The site on this DUF4351 domain-containing protein from Synechococcus elongatus posed a problem of mixed chemistry. Two helical stretches and their connecting loop presented small nonpolar side chains among amides and arginines, so an antibody Fv had to cover modest hydrophobic patches while satisfying the polar groups around them.

Target sequence: MPYITSIERISREEGRQEGRAEGFQQGEVAVVLRLLNRRLGQLSPAQTAQIQGLALEQVEELSESLLDFESIADLENWFSRQ

Starting Fv, heavy and light chains: VH: QVQLVQSGAEVVKPGASVKVSCKASGYTITSSFMHWVRQAPGQGLEWIGSIHIYYDLTNYAQKFQGRATLTVDTSISTAYMELSRLRSDDTAVYYCTRDPSGPPGGLGVWGKGTTVTVSS VL: DIVMTQTPLSLSVTPGQPASISCKSSQSLVHSGGGSFLSWYLQKPGQSPQSLIYKASNRASGVPDRFSGSGSGTDFTLKISRVEAEDVGVYYCGQNLQWPLTFGSGTKVEIK

Predicted complex (target, then binder):
């Protein structure tokens, strides 16, 4: 193809932005999971999977809320309000 | 494209150990659970254990606690399952499989299996 | 441990006819954040297992829409709307709600 359309350029930019957001999400999830496991003990597979699937904004909210968690019940209550 | 390539068949004697490898490609091995599942001849599926490198979590079925060891060498993207003090009822095909939490579809990638035969 | 009970243990189906497989768990597979953590797998003859359904009703990538999963809590069903020759094998359900991960004993599906 001798040239690139505006649509093709927009699609490439959207792909790059999605890659950066995904990378931030993975990094924050890793930290949040370490903190939760240390603070609350071993999480279940379902709890772990749910956290891994959270949107970046939800992971950030969880990272702030976990500072007040005292038990697994607090994590479960947080899940139920999402 | 995600692939899990397992090491070849093993024939071992009772009392020995075996170490099965599972080389991952197409994703970062440290970012999801790697599970190990075995299947004895003519039998169903049995979970051995799981490992997640990022948050340093390793879990074993009670039956394998103390005999199974799961590790990952991140430099070569390879997971290992070692089983010690082997006995005849450990004869099985051993599979590695990736955590279903990946988007979308989750658990869709299984290794081809490694046949371990415990024979005197 | 969560016990997973599959019925039937074997099933012989005429090509083109529907098939239904039941999986029951000894306790609820519903997570407080939502969803039932139940998966279905197919092991074709001579092959490793492959994922069909996750979280009770979601088809894995590449799985034909003749496969559908339903159910919540403790009772789950896998349906094949029109069985084809390539669907022959052993079907397993499994739970990943909690450790240890556990599986049903399998349902062998054959073509008659």
């Amino acid at each position: 193809m001798p040239y690139i359309t505006s649509i093709e350029r927009i699609s490439r930019e959207e792909g790059r932005q999605e890659g950066r957001a995904e990378g931030f999400q993975q990094g924050e999830v890793a930290v949040v999971l370490r903190l939760l496991n240390r603070r609350l003990g071993q999480l279940s597979p379902a709890q772990t999977a749910q956290i891994q699937g959270l949107a970046l904004e939800q992971v950030e909210e969880l990272s702030e809320s976990l500072l007040d968690f005292e038990s697994i019940a607090d994590l479960e209550n947080w899940f139920s309000r999402q | 494209q995600v692939q899990l390539v397992q090491s070849g068949a093993e024939v071992v004697k009772p009392g020995a150990s075996v170490k099965v490898s599972c080389k991952a490609s197409g994703y970062t091995i440290t970012s999801s659970f790697m599970h190990w599942v075995r299947q004895a001849p003519g039998q169903g599926l049995e979970w051995i254990g799981s490992i997640h490198i990022y948050y340093d979590l390793t879990n074993y079925a009670q039956k394998f606690q103390g005999r199974a060891t799961l590790t990952v060498d991140t430099s070569i993207s390879t997971a290992y399952m070692e089983l010690s003090r082997l006995r005849s009822d450990d004869t099985a095909v051993y599979y590695c499989t990736r955590d279903p939490s990946g988007p979308p579809g989750g658990l869709g990638v299984w290794g081809k299996g490694t046949t371990v035969t415990v024979s005197s | 441990d969560i016990v997973m009970t599959q019925t039937p243990l074997s099933l012989s189906v005429t090509p083109g006819q529907p098939a239904s497989i039941s999986c029951k768990s000894s306790q609820s597979l519903v997570h407080s954040g939502g969803g039932s953590f139940l998966s279905w797998y197919l092991q074709k003859p001579g092959q490793s297992p492959q994922s069909l359904i996750y979280k009770a009703s979601n088809r894995a990538s590449g799985v034909p829409d003749r496969f559908s999963g339903s159910g919540s809590g403790t009772d789950f069903t896998l349906k094949i709307s029109r069985v084809e020759a390539e669907d022959v094998g052993v079907y397993y359900c499994g739970q990943n709600l909690q450790w240890p991960l556990t599986f049903g004993s399998g349902t062998k599906v054959e073509i008659k």

Numbering runs sequentially along each chain. All structures and binding effects here were computed, and however reasonable they look, none was measured. Each variant was built on, and compared with, the best design up to that point, called the baseline.

Heavy-chain D56->K reversed the charge of a CDR-H2 residue that grazed the target's R34. Think of it as a predicted downgrade to binding. The variant had no reliable modelled pose, but a lysine near that arginine would plausibly have been repelled where aspartate was attracted.

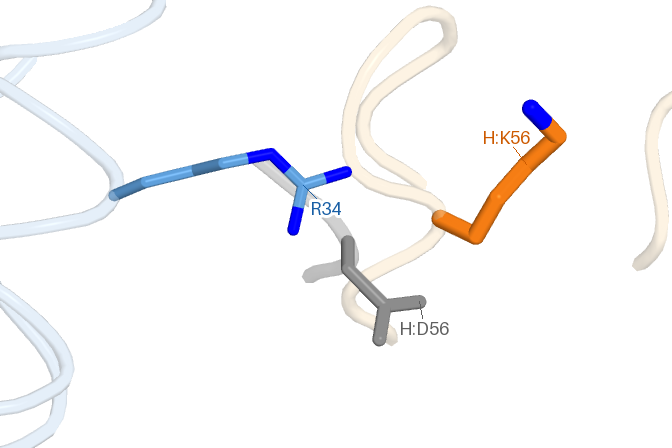
Heavy-chain D56->K laid onto the earlier design's pose near target R34, with the old side chain gray, the new one orange and target residues blue. Only one of the repeated predictions is pictured each time, with dashes for its possible hydrogen bonds; the description keeps to bonds found in a majority of the models.

Light-chain Q98->D replaced a CDR-L3 glutamine in marginal contact with target S44 and P45. Predicted binding improved greatly, and this variant became the baseline. The aspartate was just as peripheral, but heavy-chain Y55 gained packing on target N37 and a hydrogen bond to the target's L43 backbone, and the light-chain L97 backbone bonded to target S44. Heavy-chain N59 lost its bond to target Q42. The benefit may have been indirect, through the seating of the loops.

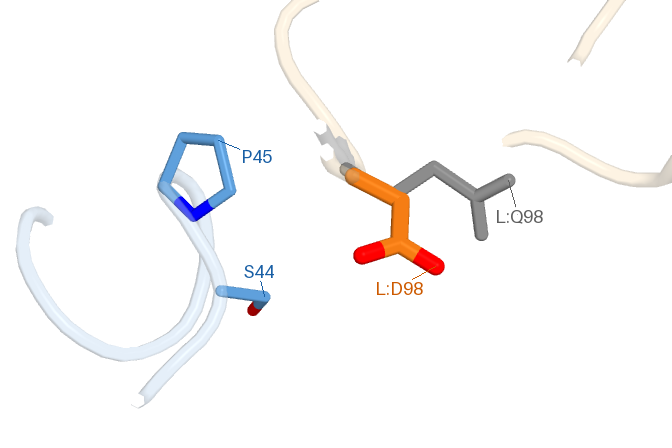
Light-chain Q98->D beside target S44 and P45.

Light-chain W99->L altered the next residue, which packed against target Q42 and P45 and hydrogen-bonded to the target's L43 backbone. Predicted binding strength seemed far lower than for the baseline. No dependable pose emerged, probably because leucine offered neither the indole's broad face nor its NH donor.

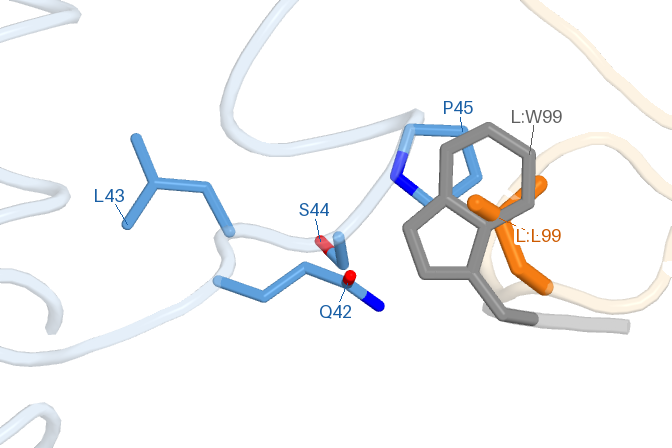
Light-chain W99->L laid onto the earlier design's pose beside target Q42, L43, S44 and P45.

Heavy-chain P103->V replaced a CDR-H3 proline resting on target Q52 and G53. With valine installed, the Fv was predicted to be a superior binder, and the substitution was kept. Valine only brushed Q52, while CDR-H2 shifted: the backbones of heavy-chain I53 and Y55 bonded to target R34 and N37, respectively. Y55 also gained packing on target A30, giving up its packing on N37 and its bond to L43, and heavy-chain F33 left target T48. Removing proline's constraint may have allowed this resettling.

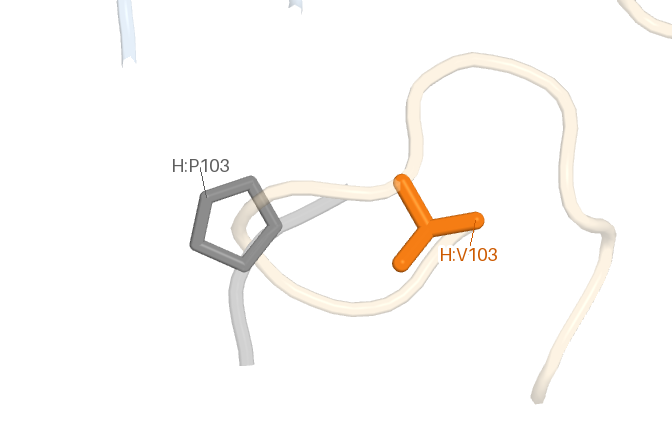
Heavy-chain P103->V, with the old binder laid onto the new pose and no target residue near enough to draw.

One variant combined heavy-chain Y54->F/N59->T with light-chain H31->Q. Y54 had packed on target A30 and bonded through its backbone to R34, and N59 had both packed against and bonded to target Q42. H31, in CDR-L1, had contacted target A46, Q47 and Q50, bonding to Q50. Modelled binding surpassed that of the baseline, and all three were carried forward. The new residues kept those hydrogen bonds, but of the packing only that on A46 remained. The contacts did not explain the gain, and this comparison could not apportion it.

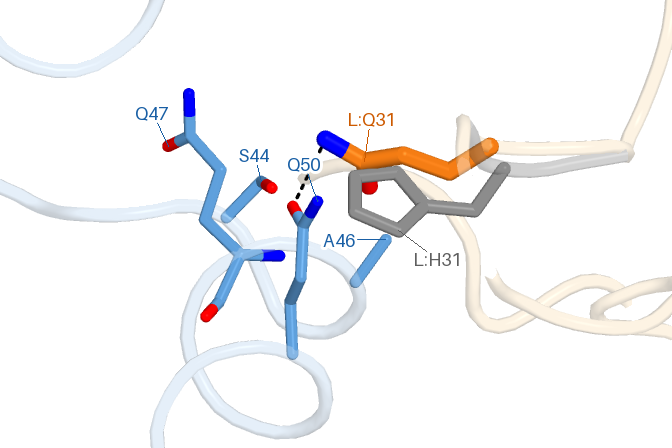
Light-chain H31->Q beside target S44, A46, Q47 and Q50.

Heavy-chain Y55->L replaced a tyrosine that now lay against target A30, L33 and T48, with a hydrogen bond to Q52 and another from its backbone to N37. Computationally, the variant bound very unfavorably compared with the baseline. Leucine packed on target L33 and R34 but made neither bond. Heavy-chain I53 and D56 lost their contacts with the target's arginines, despite new light-chain bonds elsewhere. Tyrosine's reach and polar tip had probably helped it span both helices.

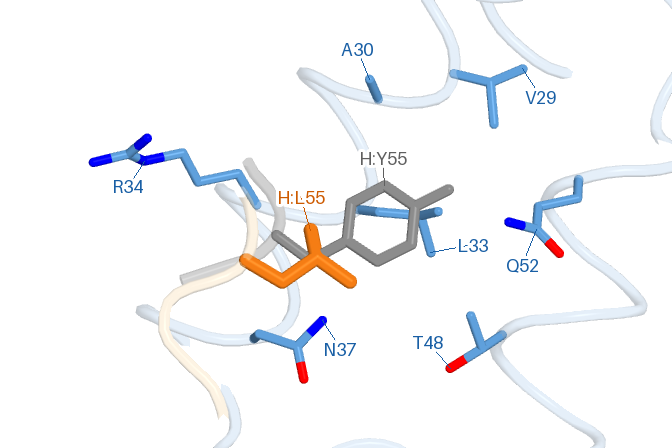
Heavy-chain Y55->L among target V29, A30, L33, R34, N37, T48 and Q52.

Light-chain N96->D added a charge to CDR-L3 at a position just skirting target P45 and A46. This amounted to a large downgrade in predicted binding. The aspartate's contacts were equally faint, but heavy-chain P104 came off P45. A carboxylate may have been poorly accommodated beside these nonpolar residues, or may have disturbed the loops.

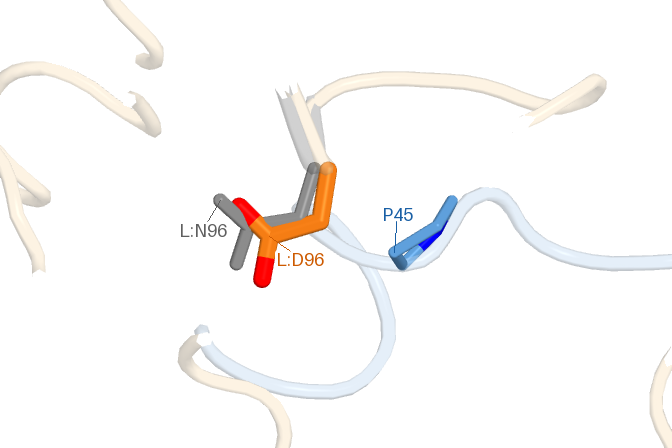
Light-chain N96->D near target P45.

Light-chain A60->L enlarged a CDR-L2 residue with no consistent target contact. The takeaway was that predicted binding held about steady, and the baseline stayed unchanged. Leucine made no lasting contact either, as suited a position outside the interface.

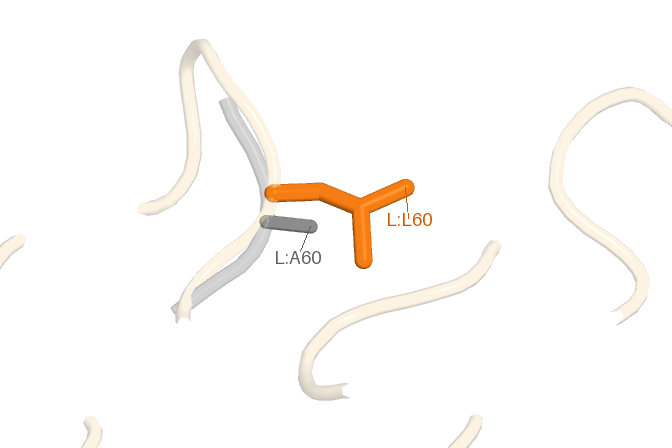
Light-chain A60->L, with no target residue near enough to draw.

Heavy-chain T59->N restored the starting residue where threonine hydrogen-bonded to target Q42. Computed binding strength appeared far below the baseline's. Asparagine made that bond too, and heavy-chain F33 regained target T48. However, heavy-chain I53 lost its bond to target R34, and heavy-chain D56 lost its packing and salt bridge with target R38. This reversion showed that threonine mattered in this background, perhaps because its compact, branched side chain held CDR-H2 in place.

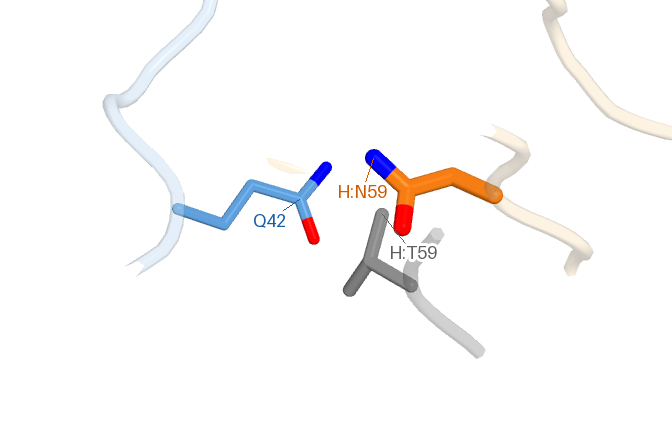
Heavy-chain T59->N beside target Q42.

Heavy-chain T59->L put a hydrocarbon side chain in place of the same bonding partner for target Q42. With leucine installed, the Fv was expected to be an inferior binder. Leucine packed on Q42 without bonding, and heavy-chain F54 gained contact with target V31 and R34. The heavy-chain I53 and Y55 backbone bonds were lost, as was Y55's packing on target T48. Since asparagine had kept the Q42 bond yet fared worse, threonine's shape probably counted as well as its hydroxyl.

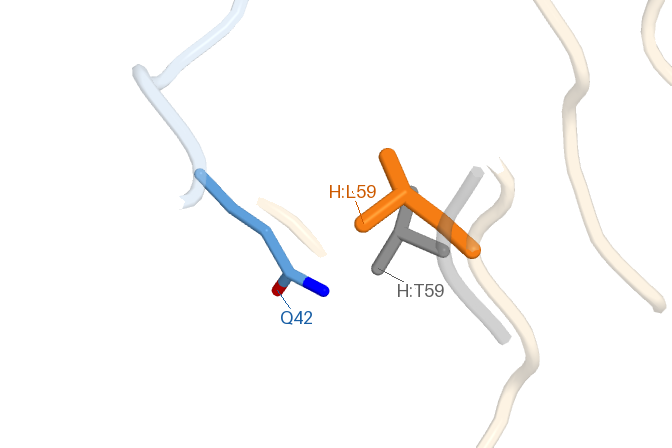
Heavy-chain T59->L beside target Q42.

Heavy-chain Y55->I placed a branched aliphatic residue where tyrosine contacted target A30, L33, N37, T48 and Q52. Its predicted binding trailed that of the baseline. Isoleucine retained only the L33 packing and the backbone bond to N37, and heavy-chain I53 and D56 again lost arginine contacts. Keeping the N37 bond may have softened the loss relative to leucine.

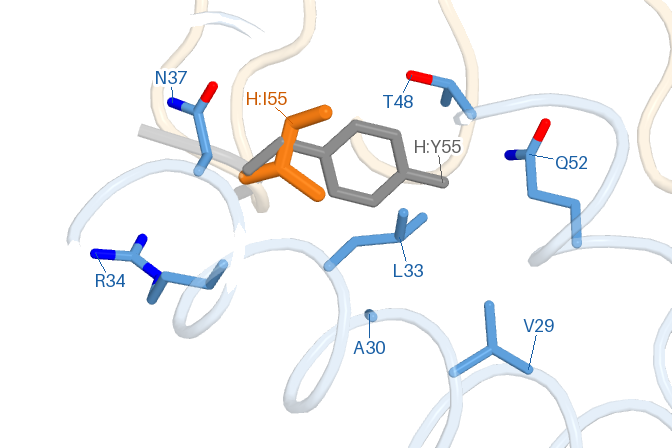
Heavy-chain Y55->I among target V29, A30, L33, R34, N37, T48 and Q52.

Light-chain N96->I made the residue at the edge of target P45 and A46 hydrophobic. In the computation, this variant compared very poorly with the baseline for binding. The contacts were essentially unchanged and gave no explanation. With aspartate also disfavored, asparagine's neutral amide may have been supporting the antibody's own loop structure.

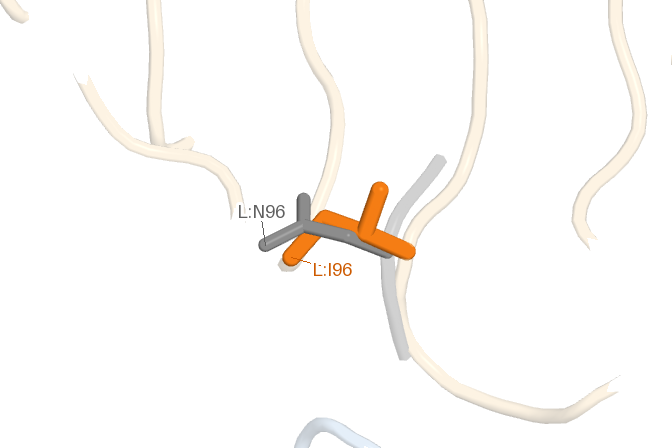
Light-chain N96->I, with no target residue near enough to draw.

Heavy-chain G102->P stiffened CDR-H3 at a glycine lightly touching target Q52. Think of this as a downgrade in modelled binding. The proline backbone bonded to Q52, but heavy-chain P104 lost its packing on target T48. The loop may have needed glycine's flexibility to seat P104.

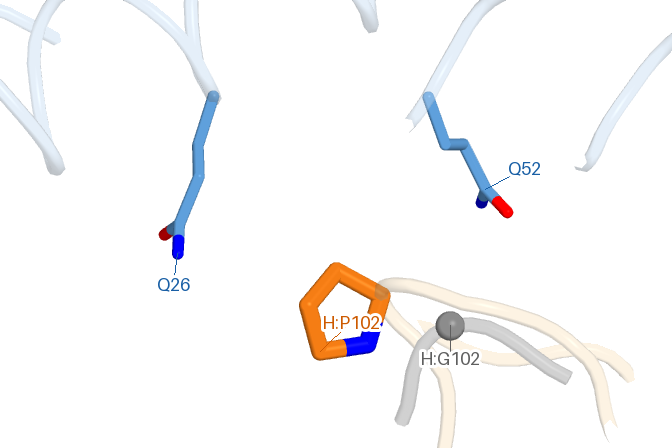
Heavy-chain G102->P near target Q26 and Q52.

Another variant joined heavy-chain Y55->D with light-chain Q31->F/F37->L. Y55 had spanned the target's helices from A30 to Q52, Q31 had packed on target A46 and bonded to Q50, and F37 had covered target A46 and A49. The takeaway was a sharp deterioration in predicted binding. No trustworthy pose was obtained, and no single substitution could be blamed, though together they removed two contacting rings and the amide that bonded to Q50.

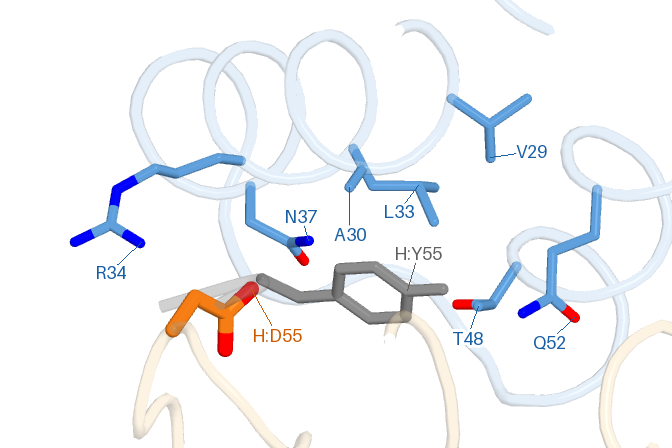
Heavy-chain Y55->D with target V29, A30, L33, R34, N37, T48 and Q52.

Light-chain F37->R exchanged the CDR-L1 ring over target A46 and A49 for a charged side chain. Expected binding strength was far lower than for the baseline. Arginine kept only A46, and heavy-chain P104 lost its packing on target P45, T48 and A49. The flexible cation probably suited this nonpolar patch poorly and unsettled CDR-H3.

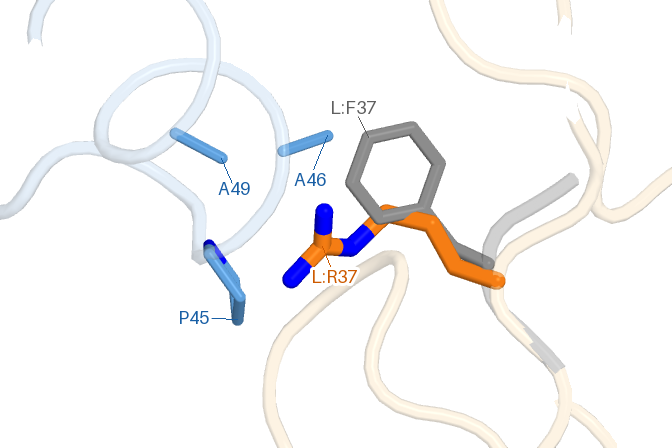
Light-chain F37->R beside target P45, A46 and A49.

The best design overall carried heavy-chain Y54->F/N59->T/P103->V and light-chain H31->Q/Q98->D. It was predicted to bind far better than the starting Fv, with a confidently modelled interface.

Final sequence: VH: QVQLVQSGAEVVKPGASVKVSCKASGYTITSSFMHWVRQAPGQGLEWIGSIHIFYDLTTYAQKFQGRATLTVDTSISTAYMELSRLRSDDTAVYYCTRDPSGVPGGLGVWGKGTTVTVSS VL: DIVMTQTPLSLSVTPGQPASISCKSSQSLVQSGGGSFLSWYLQKPGQSPQSLIYKASNRASGVPDRFSGSGSGTDFTLKISRVEAEDVGVYYCGQNLDWPLTFGSGTKVEIK

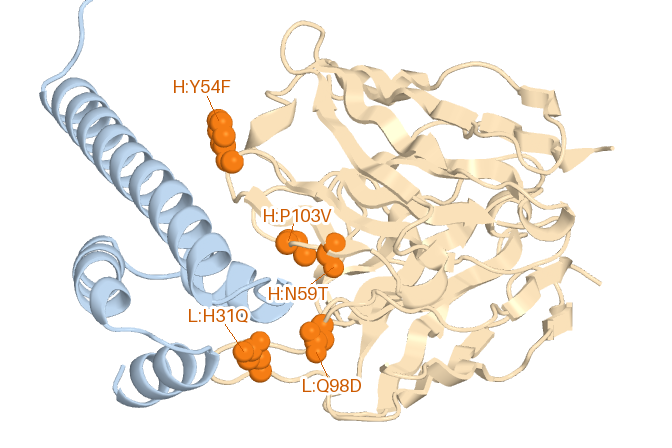
The final complex, with the target pale blue, the binder pale orange and side chains differing from the start as orange spheres.

The predictions favored an interface carried by CDR-H2 on one side and by the light-chain loops with CDR-H3 on the other. In the heavy chain, they favored tyrosine at 55 bridging the target's helices, aspartate at 56 facing target R34 and R38, and threonine at 59 bonding to target Q42. Around target P45, A46 and A49, they favored rings: light-chain W99, which also bonded to the target's L43 backbone, light-chain F37 and heavy-chain P104. Light-chain Q31 supplied a polar partner for target Q50.

Positions with little direct contact mattered too, with preferences for light-chain N96 and D98 and heavy-chain G102 and V103. The predictions argued against positive charge beside the target's arginines or over its alanines, against aliphatic stand-ins for heavy-chain Y55 or light-chain W99, and against new contacts gained at the expense of the established ones.